Interviewer: The target is a SnoaL-like domain-containing protein: MTITDIPTELHFEVELFYARQQHLLDGGDIPGFTAAFTEDAVFAVRPAALLTGRQAIGEAMSGLVARFAADGITRHHWFGMRHLTHTADGALRVVYYAMVSHTAADGSVTREPSSVVVDELVRAGDGGLLVASRTITPDTVPG

The starting nanobody, numbered sequentially along its chain, is: EVQLVESGGGLVQAGGSLRLSCVASGIKSGIVLMAWYRQPPGNERDWVATIWGKTIQYADSVKGRFTVSRDNAKNTLYLQMNSLEPEDTATYYCWDWGLNIWGQGTLVTVSS

The two are predicted to dock like this:
């Protein structure tokens, strides 16, 4: 399986998928965000956290969204530099860079440290993309 | 400036208990996801436990002996360590996921 086998149309499909998913999360639509994962999806924040299943993912994200909303902090996820490959079992592996901006009520801006994210995407029965696994490794974590 | 400050470390006999605290200062908002790590002398930093919303996860080596809790009003994360063993000797660090920052650490020494 090589990276040169990815059609341009698939690249655009993947781009639209990520834009939709992250707009849902940043807009506070947790059910919409979690619907983009498989039922048994794995969500890992290396090295410290591992969630399994839509329910666990939704509960964790609901806590984050509620906390930042209560503090008047706007978060936007910035995903880029997506590198797509097919896996041997027919999934799509996506490696990308992620940053999250924080804008406070007074207009000041900070950010979370940059991360490398590895997703495995699979097809649902209707042909739509779903995240089967997401692994986030912040640049500040050795290894 | 945001800082994490660990405290509560010290010398304890095997079988004993300690409670570590991690106080977050300079944060405009509460703590959502944090973790405890430890670095034994001469070794790499190892994950101990994570709290994320209602989810608490422990390394196998500490399950049943260590308990994490959080006081959001005080921006404080706790690590209750019971049934301590000499292998638990390490510098213990807290880590905040949202800001990706570390504390300076607190030393725990467990003597036999």
């Amino acid at each position: 399986m090589t990276i040169t086998d990815i059609p341009t149309e698939l690249h655009f499909e993947v781009e639209l998928f990520y834009a939709r998913q992250q707009h849902l999360l940043d807009g506070g639509d947790i059910p919409g965000f979690t619907a983009a994962f498989t039922e048994d999806a794995v969500f890992a924040v290396r090295p410290a956290a591992l969630l399994t299943g839509r329910q666990a993912i939704g509960e964790a994200m609901s806590g984050l969204v509620a906390r930042f909303a209560a503090d008047g902090i706007t978060r936007h996820h910035w995903f880029g530099m997506r590198h797509l490959t097919h896996t041997a079992d027919g999934a799509l592996r996506v490696v990308y860079y992620a940053m999250v901006s924080h804008t406070a009520a007074d207009g000041s801006v900070t950010r979370e440290p940059s991360s490398v994210v590895v997703d495995e995407l699979v097809r649902a029965g209707d042909g739509g993309l779903l995240v089967a696994s997401r692994t986030i490794t912040p640049d500040t974590v050795p290894g | 400036e945001v800082q994490l400050v660990e405290s509560g470390g010290g010398l304890v006999q095997a079988g004993g208990s300690l409670r570590l605290s991690c106080v977050a200062s300079g944060i405009k908002s509460g703590i959502v996801l944090m973790a405890w790590y430890r670095q034994p002398p001469g070794n790499e930093r190892d994950w101990v436990a994570t709290i994320w919303g209602k989810t608490i996860q422990y390394a196998d080596s500490v399950k049943g002996r260590f308990t994490v809790s959080r006081d959001n009003a005080k921006n404080t994360l706790y690590l209750q360590m019971n049934s301590l063993e000499p292998e638990d000797t390490a510098t213990y660090y807290c880590w905040d996921w949202g800001l990706n920052i570390w504390g300076q650490g607190t030393l725990v020494t467990v003597s036999s």

Designer: None of these binders has been made or tested; all structures and binding effects are predictions.

Interviewer: What does Q57L do in CDR2?

Designer: Predicted binding is essentially unchanged, so the parent sequence, our best so far, stays. Leucine only grazes target L50, losing glutamine's hydrogen bond to its backbone at little apparent cost.

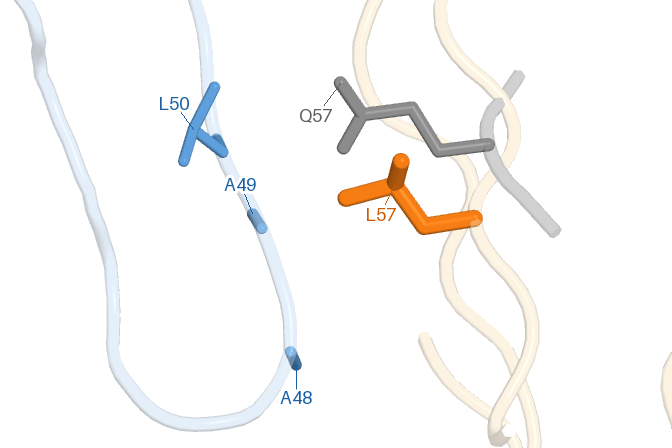
Q57L beside target A48, A49 and L50, with the old side chain gray, the new orange and the target blue. Throughout, dashed lines are the polar contacts of just the one model drawn; the description keeps to bonds found in a majority of the models.

Interviewer: How about S29G, Q57N and W97Y, one per CDR?

Designer: Together they are predicted to strengthen binding and are carried forward. The pose shifts, and the binder's K28 and G29 backbones hydrogen-bond to target D71. N57 keeps the bond to target L50 and adds packing there and on A49, while Y97 gives up tryptophan's packing against target V45 and L64.

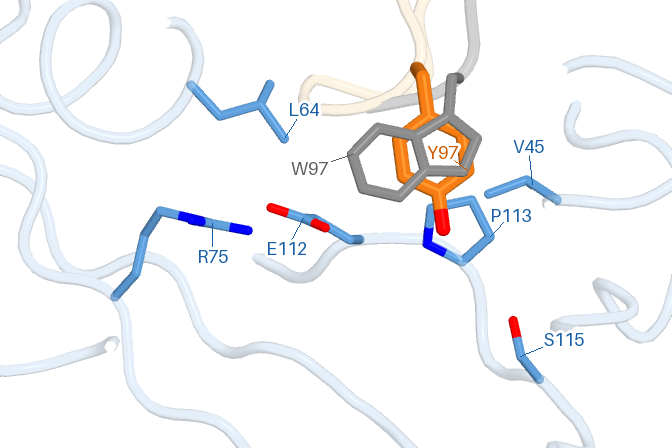
W97Y near target V45, L64, E112 and P113.

Interviewer: And reverting with N57Q alone?

Designer: The modelled interaction gets weaker, so asparagine stays. Glutamine still bonds to target L50 but no longer rests on A49, suggesting that the shorter amide fits this strand better.

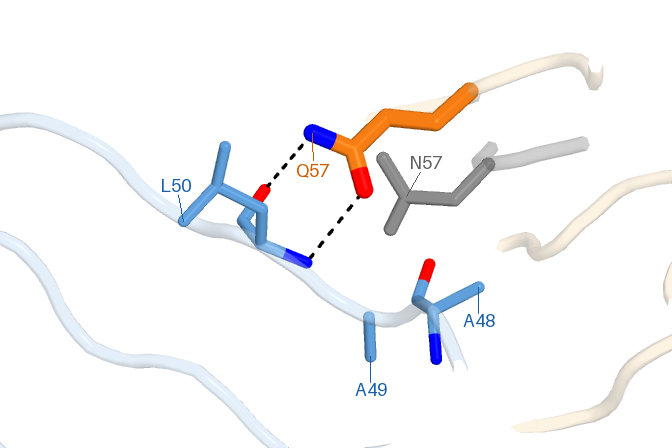
N57Q beside target A48, A49 and L50.

Interviewer: What about I27N, G29L and W52Y?

Designer: That variant is predicted to bind worse. CDR1 loses I27's packing on target R67 and both backbone bonds to D71. In CDR2, Y52 keeps most of tryptophan's hydrophobic contacts but loses its hydrogen bond to target A60. Any of these losses could contribute.

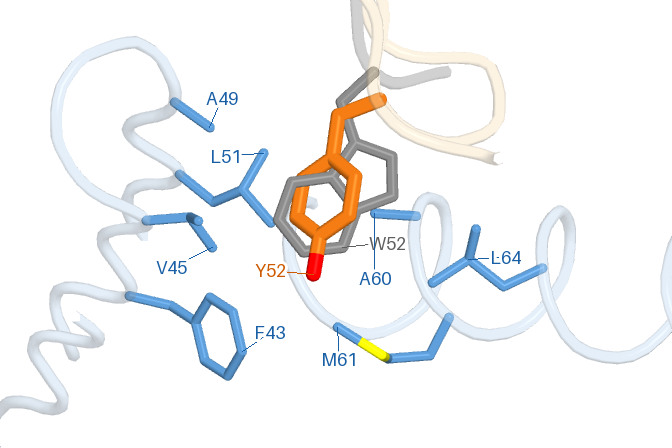
W52Y among target F43, V45, A60, M61 and L64.

Interviewer: What does L99I change in CDR3?

Designer: Predicted binding holds level, and leucine stays. Both isomers lie against target F68, so their branching seems unimportant.

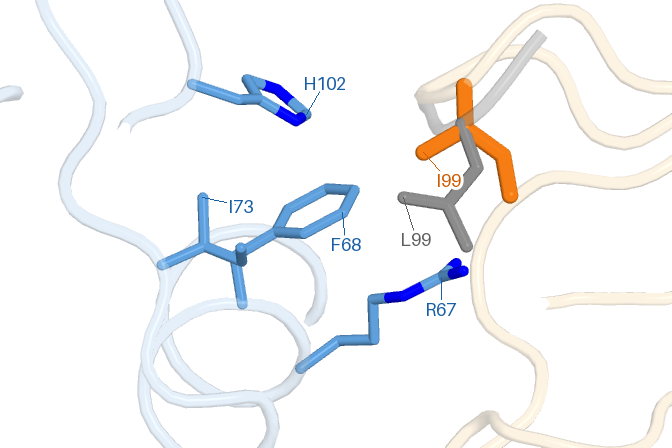
L99I near target R67, F68 and H102.

Interviewer: And N57W?

Designer: It is predicted to bind better and becomes the parent sequence. Tryptophan gives up the hydrogen bond to target L50 but covers the strand from A48 through L51. Laying a broad ring over those nonpolar residues probably outweighs both that loss and binder T50's lost bond to target A48.

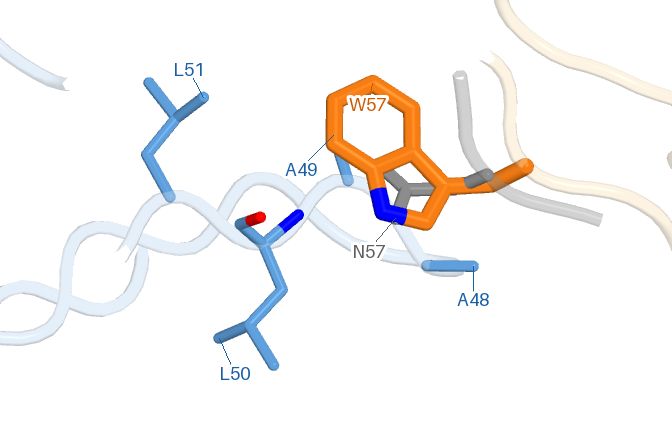
N57W along target A48 through L51.

Interviewer: What happens with D96W in CDR3?

Designer: Predicted binding is sharply reduced. Aspartate forms a salt bridge with target R67, whereas tryptophan leans on target F68. The aromatic contact apparently cannot replace the charge pair.

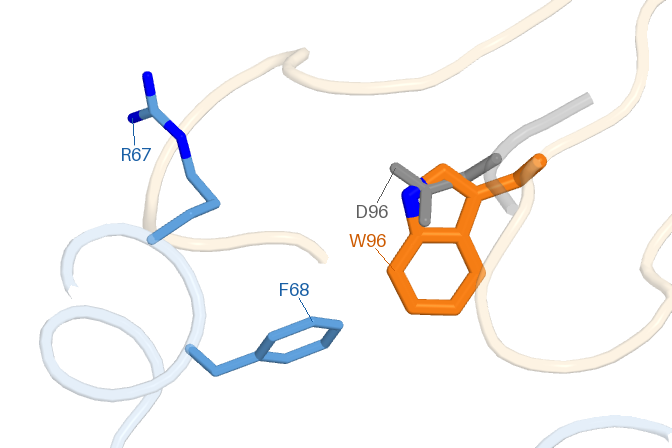
D96W beside target R67 and F68.

Interviewer: How does G29S fare?

Designer: It is inferior by the score, so glycine stays. Serine contacts target R67 and bonds to its backbone, but the bond to target D71 disappears. Glycine's flexibility may let the loop present its own backbone to that aspartate.

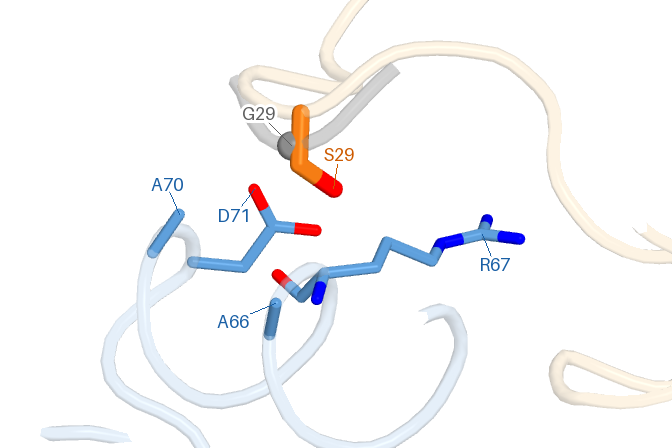
G29S near target R67, A70 and D71.

Interviewer: And next door, G30S?

Designer: The modelled interaction is about as strong, and the substitution is not kept. Either residue merely brushes target R67.

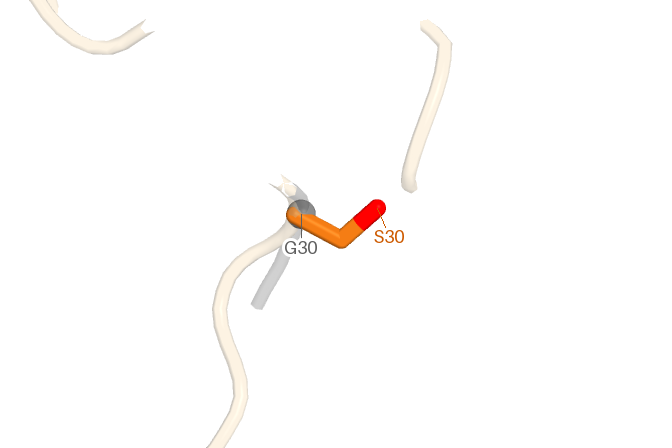
G30S, with no target residue close enough to draw.

Interviewer: Suppose W52R, Y97K and G98I come together?

Designer: They are predicted to weaken binding greatly. No reliable pose emerges, so the new contacts are unknown. In the parent sequence, W52 sits against target F43, V45, L51 and M61, and Y97 against target P113 and P138. Positive charges plausibly suit those nonpolar surfaces poorly, though the added bulk at 98 could also matter.

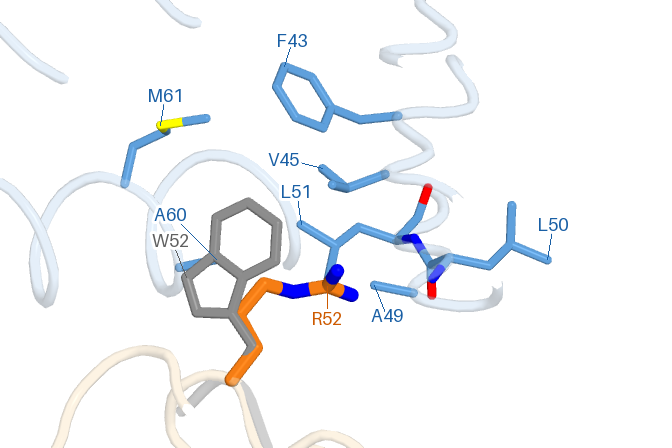
W52R laid onto the earlier design's pose, near target F43, V45, L51 and M61.

Interviewer: What about removing a side chain with L99G?

Designer: Predicted binding barely moves, and leucine remains. In this parent sequence it only skims target R67, F68, H102 and R111, so there seems little to lose. Glycine retains a faint contact with R67.

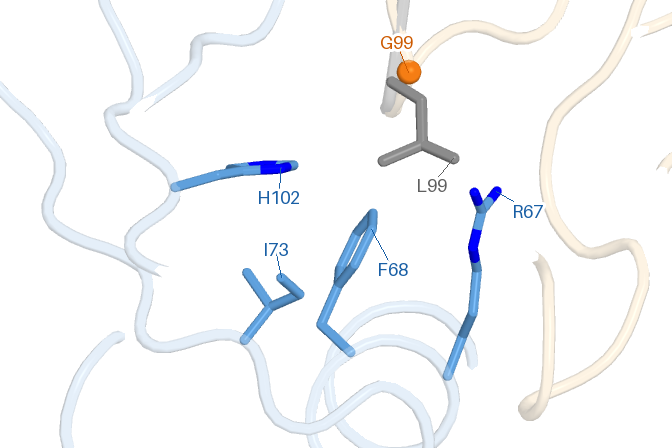
L99G near target R67, F68 and H102.

Interviewer: And the step combining G26N, W95L and D96G?

Designer: The modelled interaction gets much weaker. Binder position 26 has no stable contact either way, but CDR3 loses W95's packing against target P113 and V141, plus the salt bridge to R67. This fits an important role for D96 without isolating it.

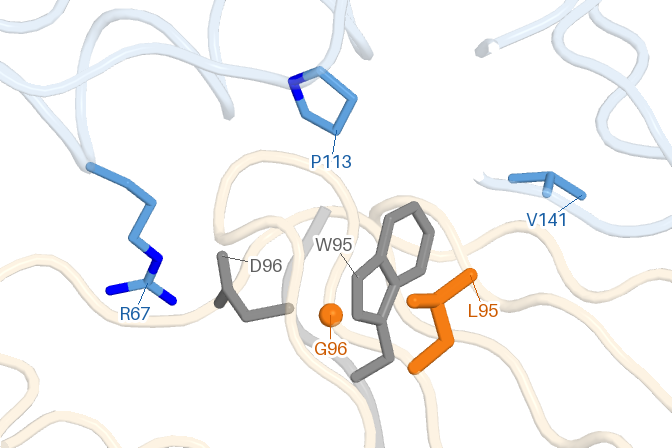
W95L and D96G near target R67, P113 and V141.

Interviewer: What does G98N do?

Designer: Predicted binding is improved, giving a new parent sequence. Where glycine hardly reaches the target, asparagine nestles against its F68 and E112 and hydrogen-bonds to the latter. The amide appears to fill unused space while offering the glutamate a polar partner.

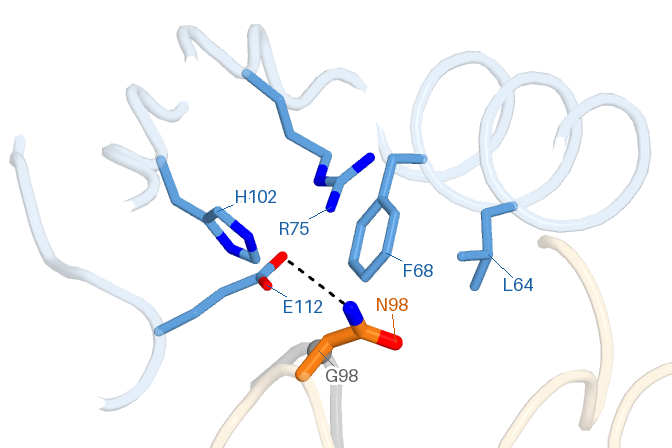
G98N among target F68, H102 and E112.

Interviewer: How about V32S, W52F and W57N?

Designer: They roughly tie by the score and are not adopted. In CDR1, S32 trades packing on target G63 and R67 for a hydrogen bond to R67. F52 keeps most hydrophobic contacts without the bond to target A60, and N57 swaps broad packing for the bond to target L50. Gains and losses may cancel.

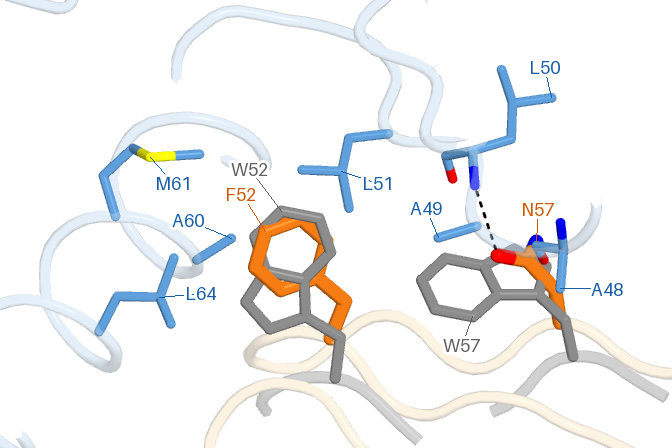
W52F and W57N near target A49, L50, A60 and L64.

Interviewer: And G29P?

Designer: It is predicted to weaken binding. Proline makes no lasting contact, and the bond to target D71 is gone. Its rigid ring and missing backbone NH could both explain that.

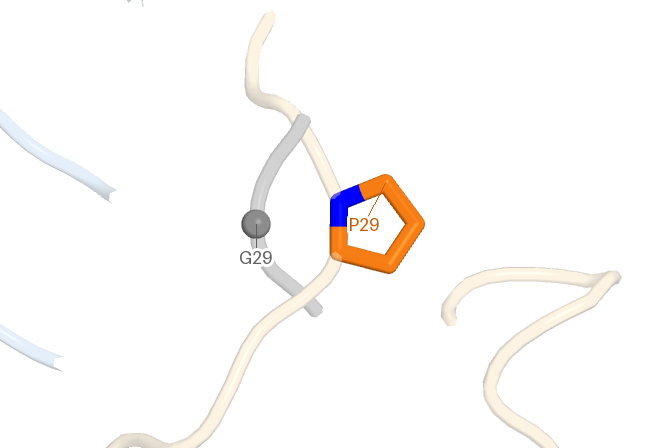
G29P, with the old binder laid onto the new pose and no target residue near enough to draw.

Interviewer: What if V32S and W52F come with N98P?

Designer: Predicted binding is reduced. S32 again bonds to target R67, and F52 loses target V45 and the bond to A60. P98 still touches target F68 and E112 but cannot donate asparagine's hydrogen bond, a plausible cause that this step does not isolate.

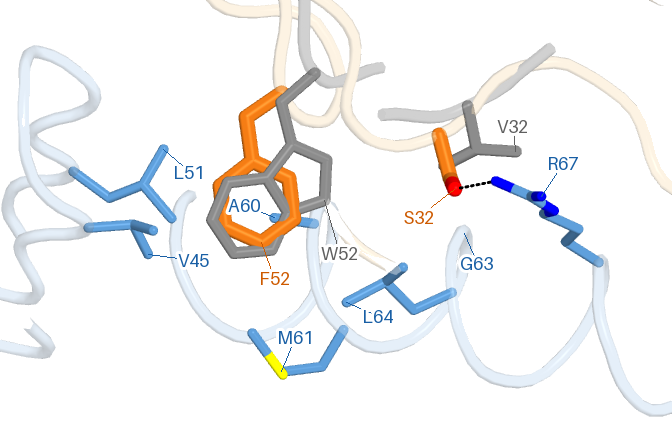
W52F and V32S near target V45, A60, L64 and R67.

Interviewer: What comes of Y97V?

Designer: Predicted binding is about the same, so tyrosine stays. Valine loses the packing on target V45 and P138. Either that matters little, or new contacts from binder W52 and W95 compensate.

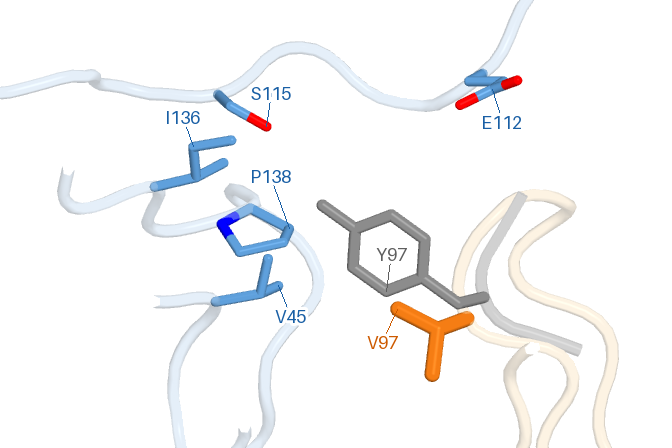
Y97V near target V45, E112 and P138.

Interviewer: And V32S, L33F and N98P?

Designer: This combination is predicted to bind worse. F33 gains packing on target V45 and A49, but S32 holds only target L64, and P98 loses target E112. Binder G29's bond to D71 also goes, so the cost may be shared.

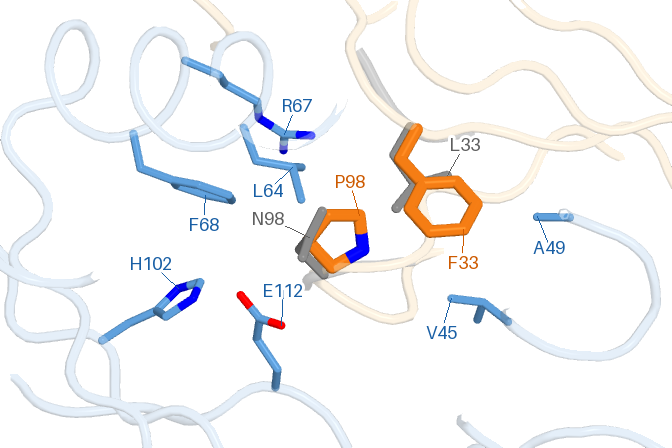
N98P and L33F near target V45, A49, F68 and E112.

Interviewer: Which design comes out best overall?

Designer: The one carrying S29G, Q57W, W97Y and G98N, predicted to bind far better than the start: EVQLVESGGGLVQAGGSLRLSCVASGIKGGIVLMAWYRQPPGNERDWVATIWGKTIWYADSVKGRFTVSRDNAKNTLYLQMNSLEPEDTATYYCWDYNLNIWGQGTLVTVSS

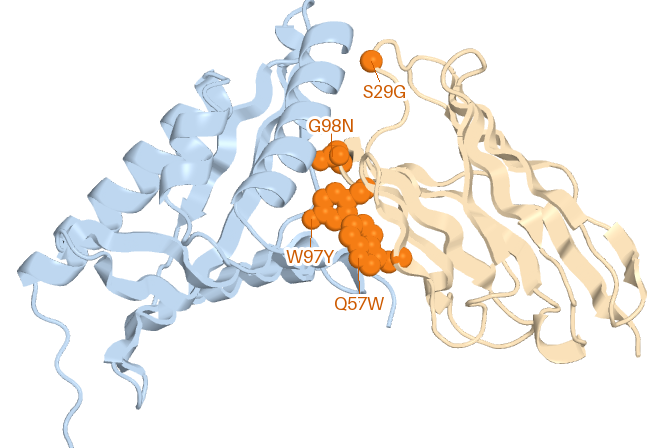
The final complex, with the target pale blue, the binder pale orange and changed side chains as orange spheres.

Interviewer: What does this target want from a binder?

Designer: The predictions favor aromatic residues in CDR2: W52 against the target's hydrophobic patch around F43, M61 and L64, and W57 along its A48 to L51 strand, although F52 and N57 do about as well in combination with S32. They also favor well-placed polar partners: binder D96 for target R67, N98 for target E112, and a glycine at 29 whose backbone reaches target D71.

Binder positions 30, 97 and 99 tolerate the single substitutions tried. The predictions argue against replacing G29 or D96 and, less certainly because those substitutions come in groups, against positive charges at 52 and 97 or proline at 98.